# Side-chain edits to a minibinder against a thioredoxin family protein

The starting design was an 85-residue minibinder, rich in lysine and arginine, that lay across a mostly helical, acidic face of its target. That target was a thioredoxin family protein from a Bacteroidota bacterium, possibly a single domain of it.

Target sequence: MKKGIIILLWIVLMPANSCRTGDPNDAGIFVADADYIQIVLFHLEQRCESCNAVENETLWLLEEEYSEEVLSGELRFIPLNFQTESGKKAARLLRASGQTLFVVKGDSIEDLTSPAFMYASTHPDYYQEALRTVLDKYLE

Starting design: SEEEAEEAKMKKIRKLLRKIRRKANKDVKEARPFPAVRKPKQAKIAAFMEKAEKMPVEKLEKAAKKFSKKLIKLTKKYLKKVKAQ

A model of the two together, with the target as the first chain:
Amino acid sequence: MKKGIIILLWIVLMPANSCRTGDPNDAGIFVADADYIQIVLFHLEQRCESCNAVENETLWLLEEEYSEEVLSGELRFIPLNFQTESGKKAARLLRASGQTLFVVKGDSIEDLTSPAFMYASTHPDYYQEALRTVLDKYLE
Amino acid sequence: SEEEAEEAKMKKIRKLLRKIRRKANKDVKEARPFPAVRKPKQAKIAAFMEKAEKMPVEKLEKAAKKFSKKLIKLTKKYLKKVKAQ
Repeated sequence: MKKGIIILLWIVLMPANSCRTGDPNDAGIFVADADYIQIVLFHLEQRCESCNAVENETLWLLEEEYSEEVLSGELRFIPLNFQTESGKKAARLLRASGQTLFVVKGDSIEDLTSPAFMYASTHPDYYQEALRTVLDKYLE
Repeated sequence: SEEEAEEAKMKKIRKLLRKIRRKANKDVKEARPFPAVRKPKQAKIAAFMEKAEKMPVEKLEKAAKKFSKKLIKLTKKYLKKVKAQ
């Protein structure tokens, strides 16, 4: 057997992790009246520290405690720049008037802006507990 | 119907998994910044989910309690190993 043929042809042509074309977790789109949960973070083009903290704490919570629901599509995180056309459209639908955090399912909207922006940087457990409460309610 | 019972079982499993993850995260908060702890913890949780799908629904809560205690001990063990490096 020739050296390197087995290793080169087999390993290089078989990706270790499958890359799925058309990732179903395209987080750029808000959908009105969806039957799944959408966590919508409206932010400016130039993000403040508070927006980054809200995003980071949300992503950590979803990865650590809701990974099955994210993979199934029951729950999606949607950061939206509300200065874009798609962000403006979503902001009109949700009546957002600035940097906000909403949890949306169907026609139900929960506004978590206050606990998110007040606590994500300084007391992230407080923000995450507020978010858990709404997510668990909507997953019932 | 049998389909409704299976859906209810899967919903119960996902609820139990969320509680298990929260308990481990709360009891071993120090592990939070370490991917080397998170990855094997997540692998053990996935293995429990496979086992839970195969067991009768009436055994799930007892099995979840036992697994939760085991997971906390394993997470502390993984954390100790990572910190010793």

All structures and outcomes here were computed, so every statement about binding is a prediction and not a measurement.

The binder's first helix presented Arg14, Lys15, Leu17, Arg18, Arg21, Arg22 and Asn25 to the target. A loop supplied Arg32, and the second helix added Arg38, Lys41, Gln42 and Met49. Opposite them lay the target's Glu57, Trp60, the stretch from Glu63 to Glu69, Glu74, Arg132, Asp136 and Glu140. Each candidate was compared with its parent, the best design up to that point. Edits always refer to binder residues.

## 1. R22Y

Arg22, in the first helix, formed salt bridges with the target's Glu65 and Asp136 and a hydrogen bond with Tyr66, while lying against the like-charged Arg132. With tyrosine in its place, the candidate ranked far lower than the parent. No reliable binding pose emerged. A large neutral ring may have fitted poorly among these polar side chains while also forfeiting the salt bridges.

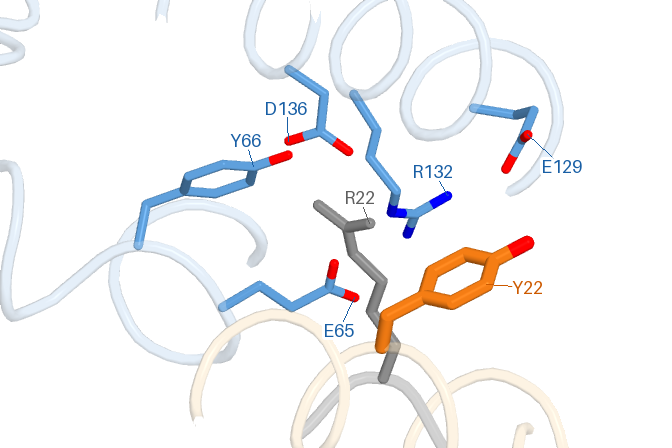
R22Y near target Glu65, Tyr66, Glu129, Arg132 and Asp136, with the old side chain gray, the new one orange and target residues blue. These views use one predicted model apiece and draw its polar contacts as dashes; some don't hold up in repeat predictions, and the text doesn't count them.

## 2. M49H

This edit put histidine in place of Met49, which rested against the target's Glu68 from the second helix. The predicted effect was negative, and the binder's placement became uncertain. Flexible, nonpolar methionine probably fitted along the glutamate's carbon chain better than a rigid polar ring could.

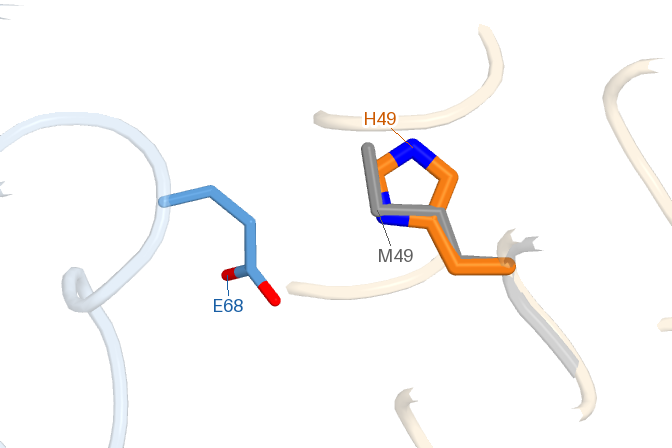
M49H laid onto the parent's pose, beside target Glu68.

## 3. Q42N

Gln42, also in the second helix, was hydrogen-bonded to the target's Glu64. Shortening it to asparagine gave a far poorer predicted binder, with no well-defined pose. The amide may have fallen short of its partner, and asparagine is also less comfortable in a helix.

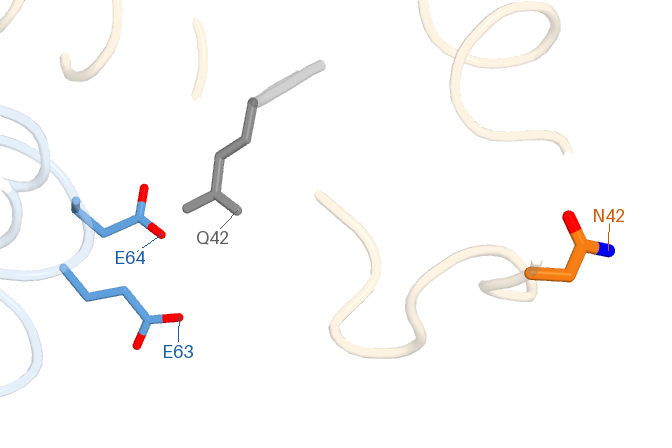
Q42N laid onto the parent's pose, with target Glu63 and Glu64.

## 4. R21K

Arg21, in the first helix, touched the target's Glu64 and Glu65, hydrogen-bonded to Ser67 and formed a salt bridge with Glu68. When it became lysine, predicted affinity rose, and the candidate became the parent.

Lys21 kept all of those contacts except the one with Glu64. Elsewhere, the binder's Arg14 gained contact with Glu69, and its Lys15 lost a salt bridge to Glu140. The slimmer cation may have sat more easily in this acidic patch, although the contacts do not clearly explain the gain.

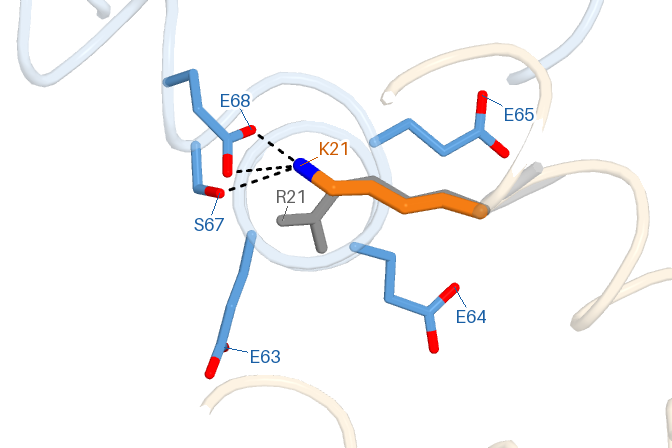
R21K with target Glu63, Glu64, Glu65, Ser67 and Glu68.

## 5. R32Y

In the new parent, the loop residue Arg32 formed a salt bridge with the target's Glu64. Its replacement by tyrosine had a strongly negative predicted effect. The complex could not be modeled with confidence, possibly because a neutral ring could not tether the loop to a carboxylate as arginine had.

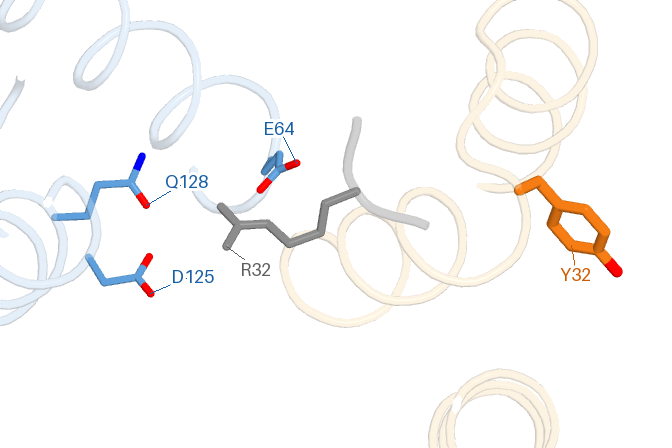
R32Y laid onto the parent's pose, with target Glu64, Asp125 and Gln128.

## 6. K21Q

Glutamine was substituted for Lys21, which contacted the target's Glu65, Ser67 and Glu68. The candidate ranked far lower and had no dependable pose. Glutamine can still donate hydrogen bonds, so the missing positive charge was a likely cause.

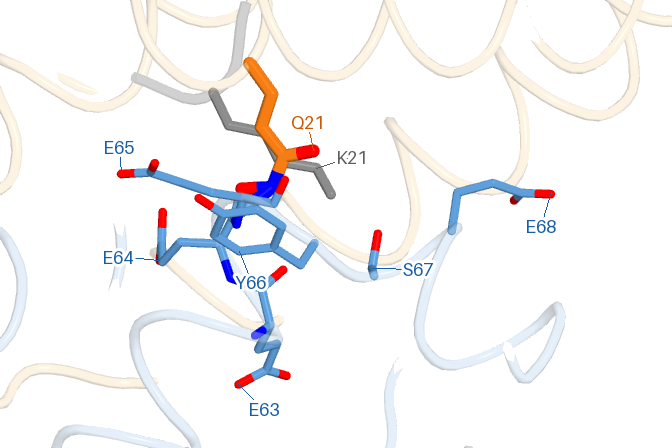
K21Q with target Glu63, Glu64, Glu65, Tyr66, Ser67 and Glu68.

## 7. R32N

Arg32, the loop's link to the target's Glu64, was changed to asparagine. Predicted affinity fell sharply, and the binder found no settled position. Although asparagine is common in loops, it offered neither the reach nor the charge that this one appeared to need.

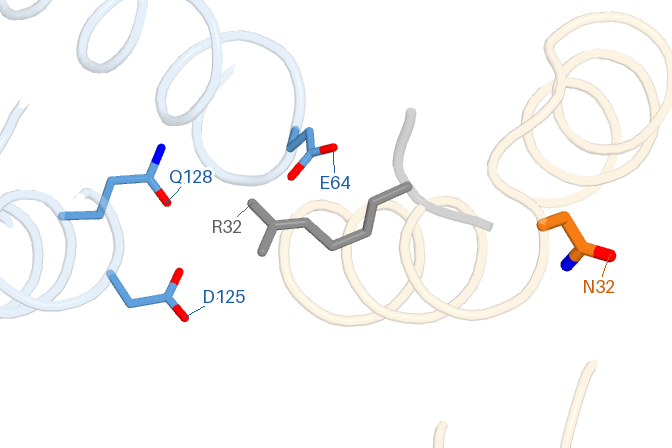
R32N laid onto the parent's pose, with target Glu64, Asp125 and Gln128.

## 8. K21A

Alanine replaced Lys21, removing the side chain that reached the target's Glu65, Ser67 and Glu68. The result was a much poorer predicted binder, whose docking was uncertain. Since alanine suits helices well, the loss more plausibly came from the interface, where both tolerated residues had been long and positive.

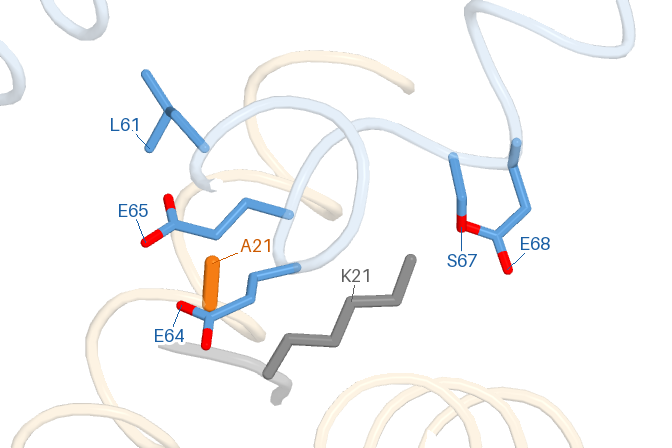
K21A laid onto the parent's pose, with target Leu61, Glu64, Glu65, Ser67 and Glu68.

## 9. R32K

Lysine was tried in place of Arg32, preserving the charge that had paired with the target's Glu64. This candidate ranked far below the parent and yielded no trustworthy pose. Charge alone was apparently insufficient: arginine's longer reach and flat guanidinium group, with its several hydrogen-bond donors, may have mattered too.

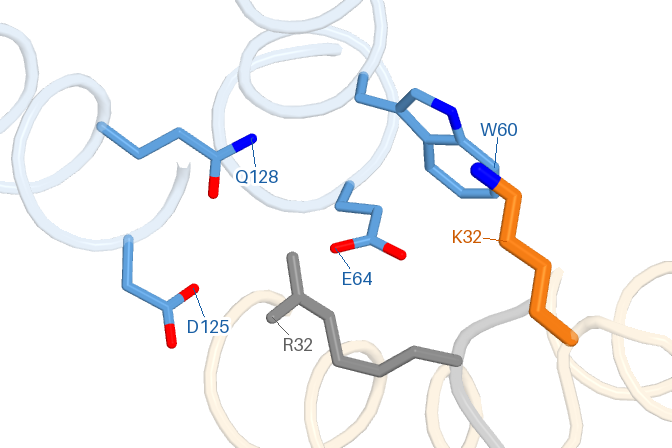
R32K laid onto the parent's pose, with target Trp60, Glu64, Asp125 and Gln128.

## 10. R22H

Arg22 still bridged the target's Glu65 and Asp136, bonded to Tyr66 and lay close to Arg132. With histidine there, predicted affinity rose greatly, and the edit was carried forward.

His22 nestled against all of these residues and hydrogen-bonded to Glu65, Tyr66 and Asp136. The binder also gained contacts from Arg18 to Leu139 and from Asn25 to Glu65, and recovered the Lys15 salt bridge. It lost the contact of Arg14 with Glu69 and those of Leu17 and Lys21 with Glu68. A compact, largely neutral ring probably relieved repulsion from Arg132 while satisfying the polar neighbors. Tyrosine would also have removed that repulsion, so size and hydrogen-bond geometry seemed to count as well.

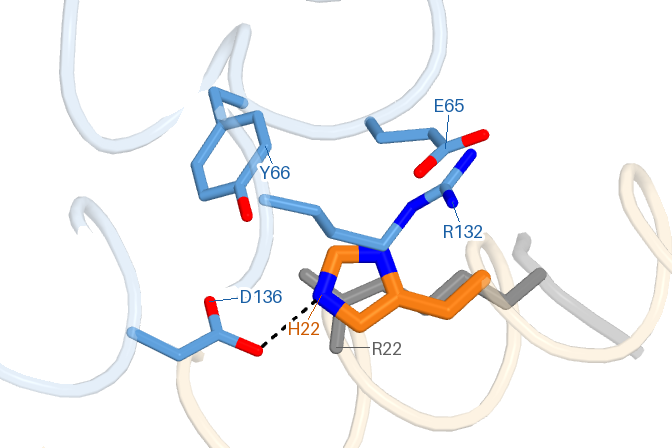
R22H with target Glu65, Tyr66, Arg132 and Asp136.

## 11. R38K

From the second helix, Arg38 formed salt bridges with the target's Glu63 and Glu64 and leaned on the latter. Exchanging it for lysine left predicted affinity about the same, and the parent was retained. Lys38 reproduced those contacts, though the binder's Lys15 lost its bridge to Glu140. Either cation seemed adequate here.

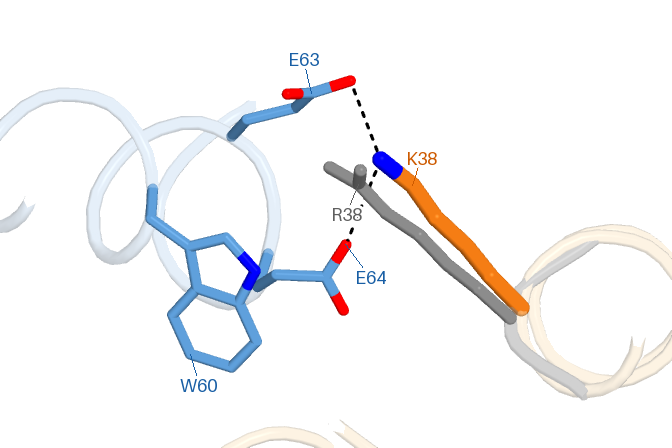
R38K with target Trp60, Glu63 and Glu64.

## 12. K26D

Lys26, in the first helix, paired with the target's Glu129 and lay against the like-charged Arg132. Reversing its charge with aspartate had a large negative predicted effect.

Asp26 formed a salt bridge with Arg132 but now faced a like charge in Glu129. The pose shifted, parting the binder's His22 from its close fit against Asp136 and weakening Arg38's hold on Glu63 and Glu64. The new ion pair evidently did not compensate for the lost one and the disturbance elsewhere.

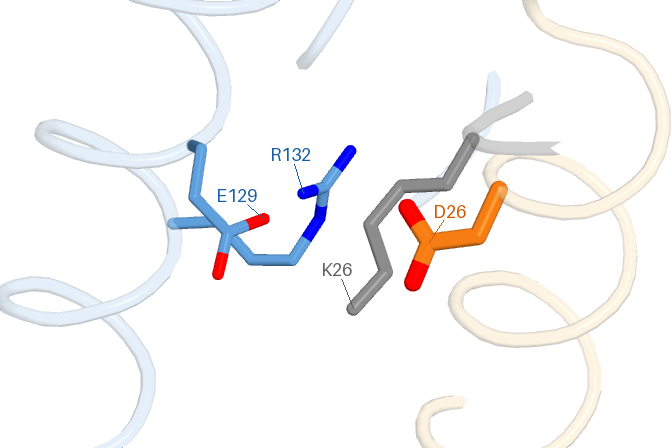
K26D with target Glu129 and Arg132, the parent laid onto the new pose.

## 13. R38E

Glutamate took the place of Arg38, the partner of the target's Glu63 and Glu64. The candidate was a far poorer predicted binder and could not be placed with confidence. A carboxylate facing these glutamates would be expected to turn attraction into repulsion.

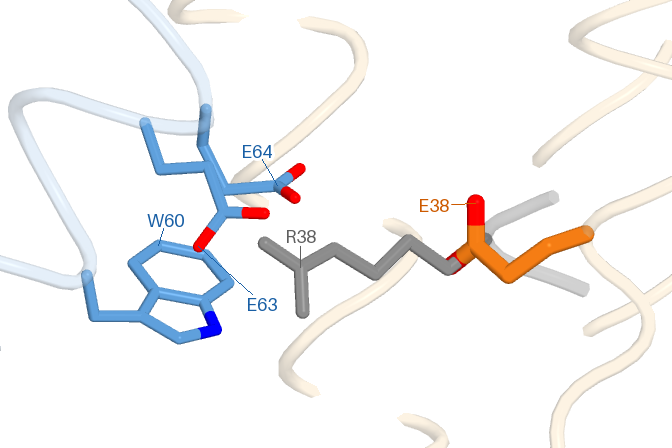
R38E laid onto the parent's pose, with target Trp60, Glu63 and Glu64.

## 14. K26L

Lys26, which lay by the target's Glu129 and Arg132, was changed to leucine. Predicted affinity fell steeply. Leu26 made no lasting contact with the target, and the binder's His22 again lost its fit against Asp136. Both replacements at position 26 thus suggested that lysine's pairing with Glu129 helped seat this part of the helix.

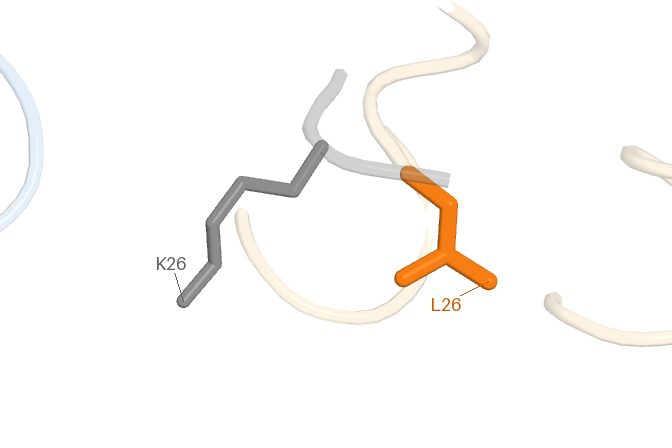
Close-up of K26L, the parent laid onto the new pose, with no target residue near enough to be drawn.

## 15. P40F

Pro40, in the second helix, had no persistent contact with the target. With phenylalanine at this position, the candidate ranked higher and became the parent.

Phe40 did not engage the target either. The binder's His22 gained a hydrogen bond to Arg132, while losing the one to Glu65 and its contacts with Tyr66. These changes do not readily explain the gain. Removing a proline may have steadied the helix, but nothing showed that phenylalanine in particular was needed.

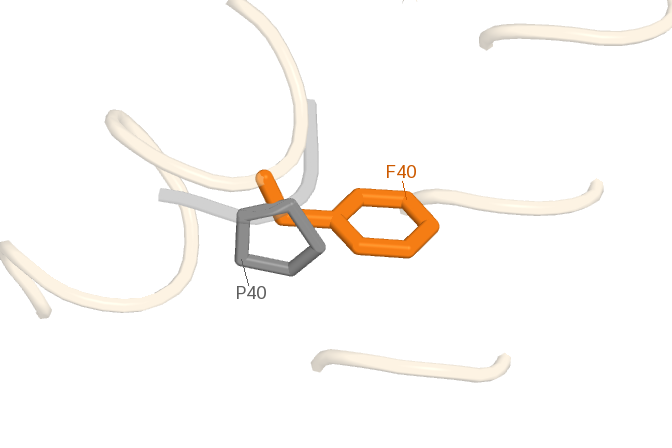
Close-up of P40F, with no target residue near enough to be drawn.

## 16. R38K

Lysine was tried again at position 38, where arginine now touched the target's Glu63 and Glu64 and formed a salt bridge with the latter. The predicted effect was roughly neutral, so the parent stood. Lys38 formed salt bridges with both glutamates, a reminder that an added ion pair need not improve a design.

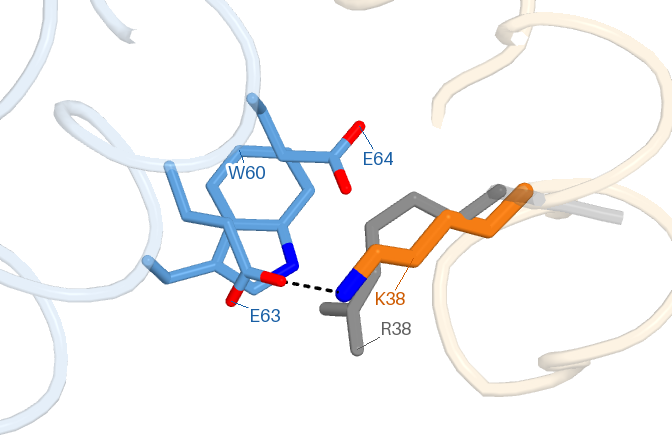
R38K with target Trp60, Glu63 and Glu64.

## 17. R32P

In this parent, Arg32 formed a salt bridge with the target's Glu57 and lay against Trp60. The proline candidate ranked far lower.

Pro32 had no stable contact with the target. The binder's His22 traded its hydrogen bond to Arg132 for bonds to Glu65 and Asp136 and contact with Tyr66, and Met49 left Glu68. Like the other replacements here, proline lacked a guanidinium group, which can both pair with a carboxylate and lie on an aromatic ring.

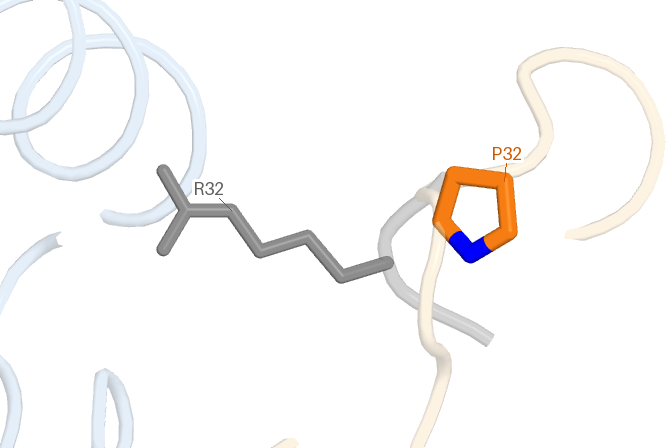
Close-up of R32P, the parent laid onto the new pose, with no target residue near enough to be drawn.

## The final design and what the predictions favored

The best design was candidate 15, which carried R21K, R22H and P40F. It ranked far higher than the starting design, and its interface was predicted with confidence.

Final design: SEEEAEEAKMKKIRKLLRKIKHKANKDVKEARPFPAVRKFKQAKIAAFMEKAEKMPVEKLEKAAKKFSKKLIKLTKKYLKKVKAQ

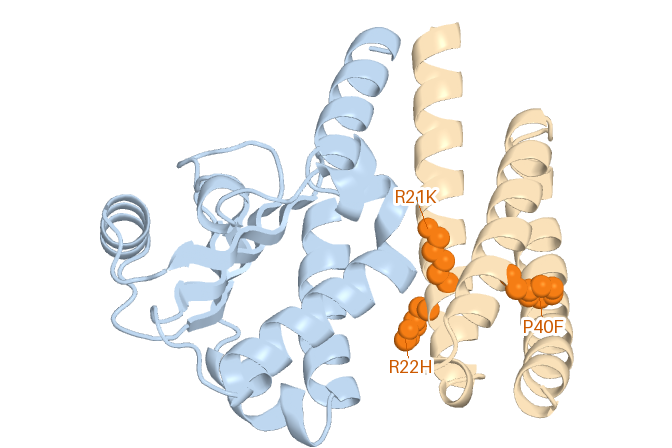
The final complex, with the target pale blue, the binder pale orange and the side chains that differ from the start as orange spheres.

The predictions favored a binder that met this acidic surface with positive side chains, chosen position by position. Lysine did best at 21, against the target's Glu65. Only arginine served at 32, by Glu57 and Trp60, whereas either cation suited 38, by Glu63 and Glu64. Lysine was also preferred at 26, although its Glu129 pairing was not among the final contacts. At 22, where the target's own Arg132 interrupted the acidic surface, compact, polar histidine was favored over arginine and tyrosine.

Glutamine at 42 and methionine at 49 each outranked the one alternative tried, and phenylalanine outranked proline at 40, away from the target. The binder's Arg18, Asn25, Lys29 and Lys41 also carried the final interface but were never varied. The predictions argued against acidic residues at 26 or 38, neutral ones at 21, 26 or 32, a bulky ring at 22 and a shorter amide at 42.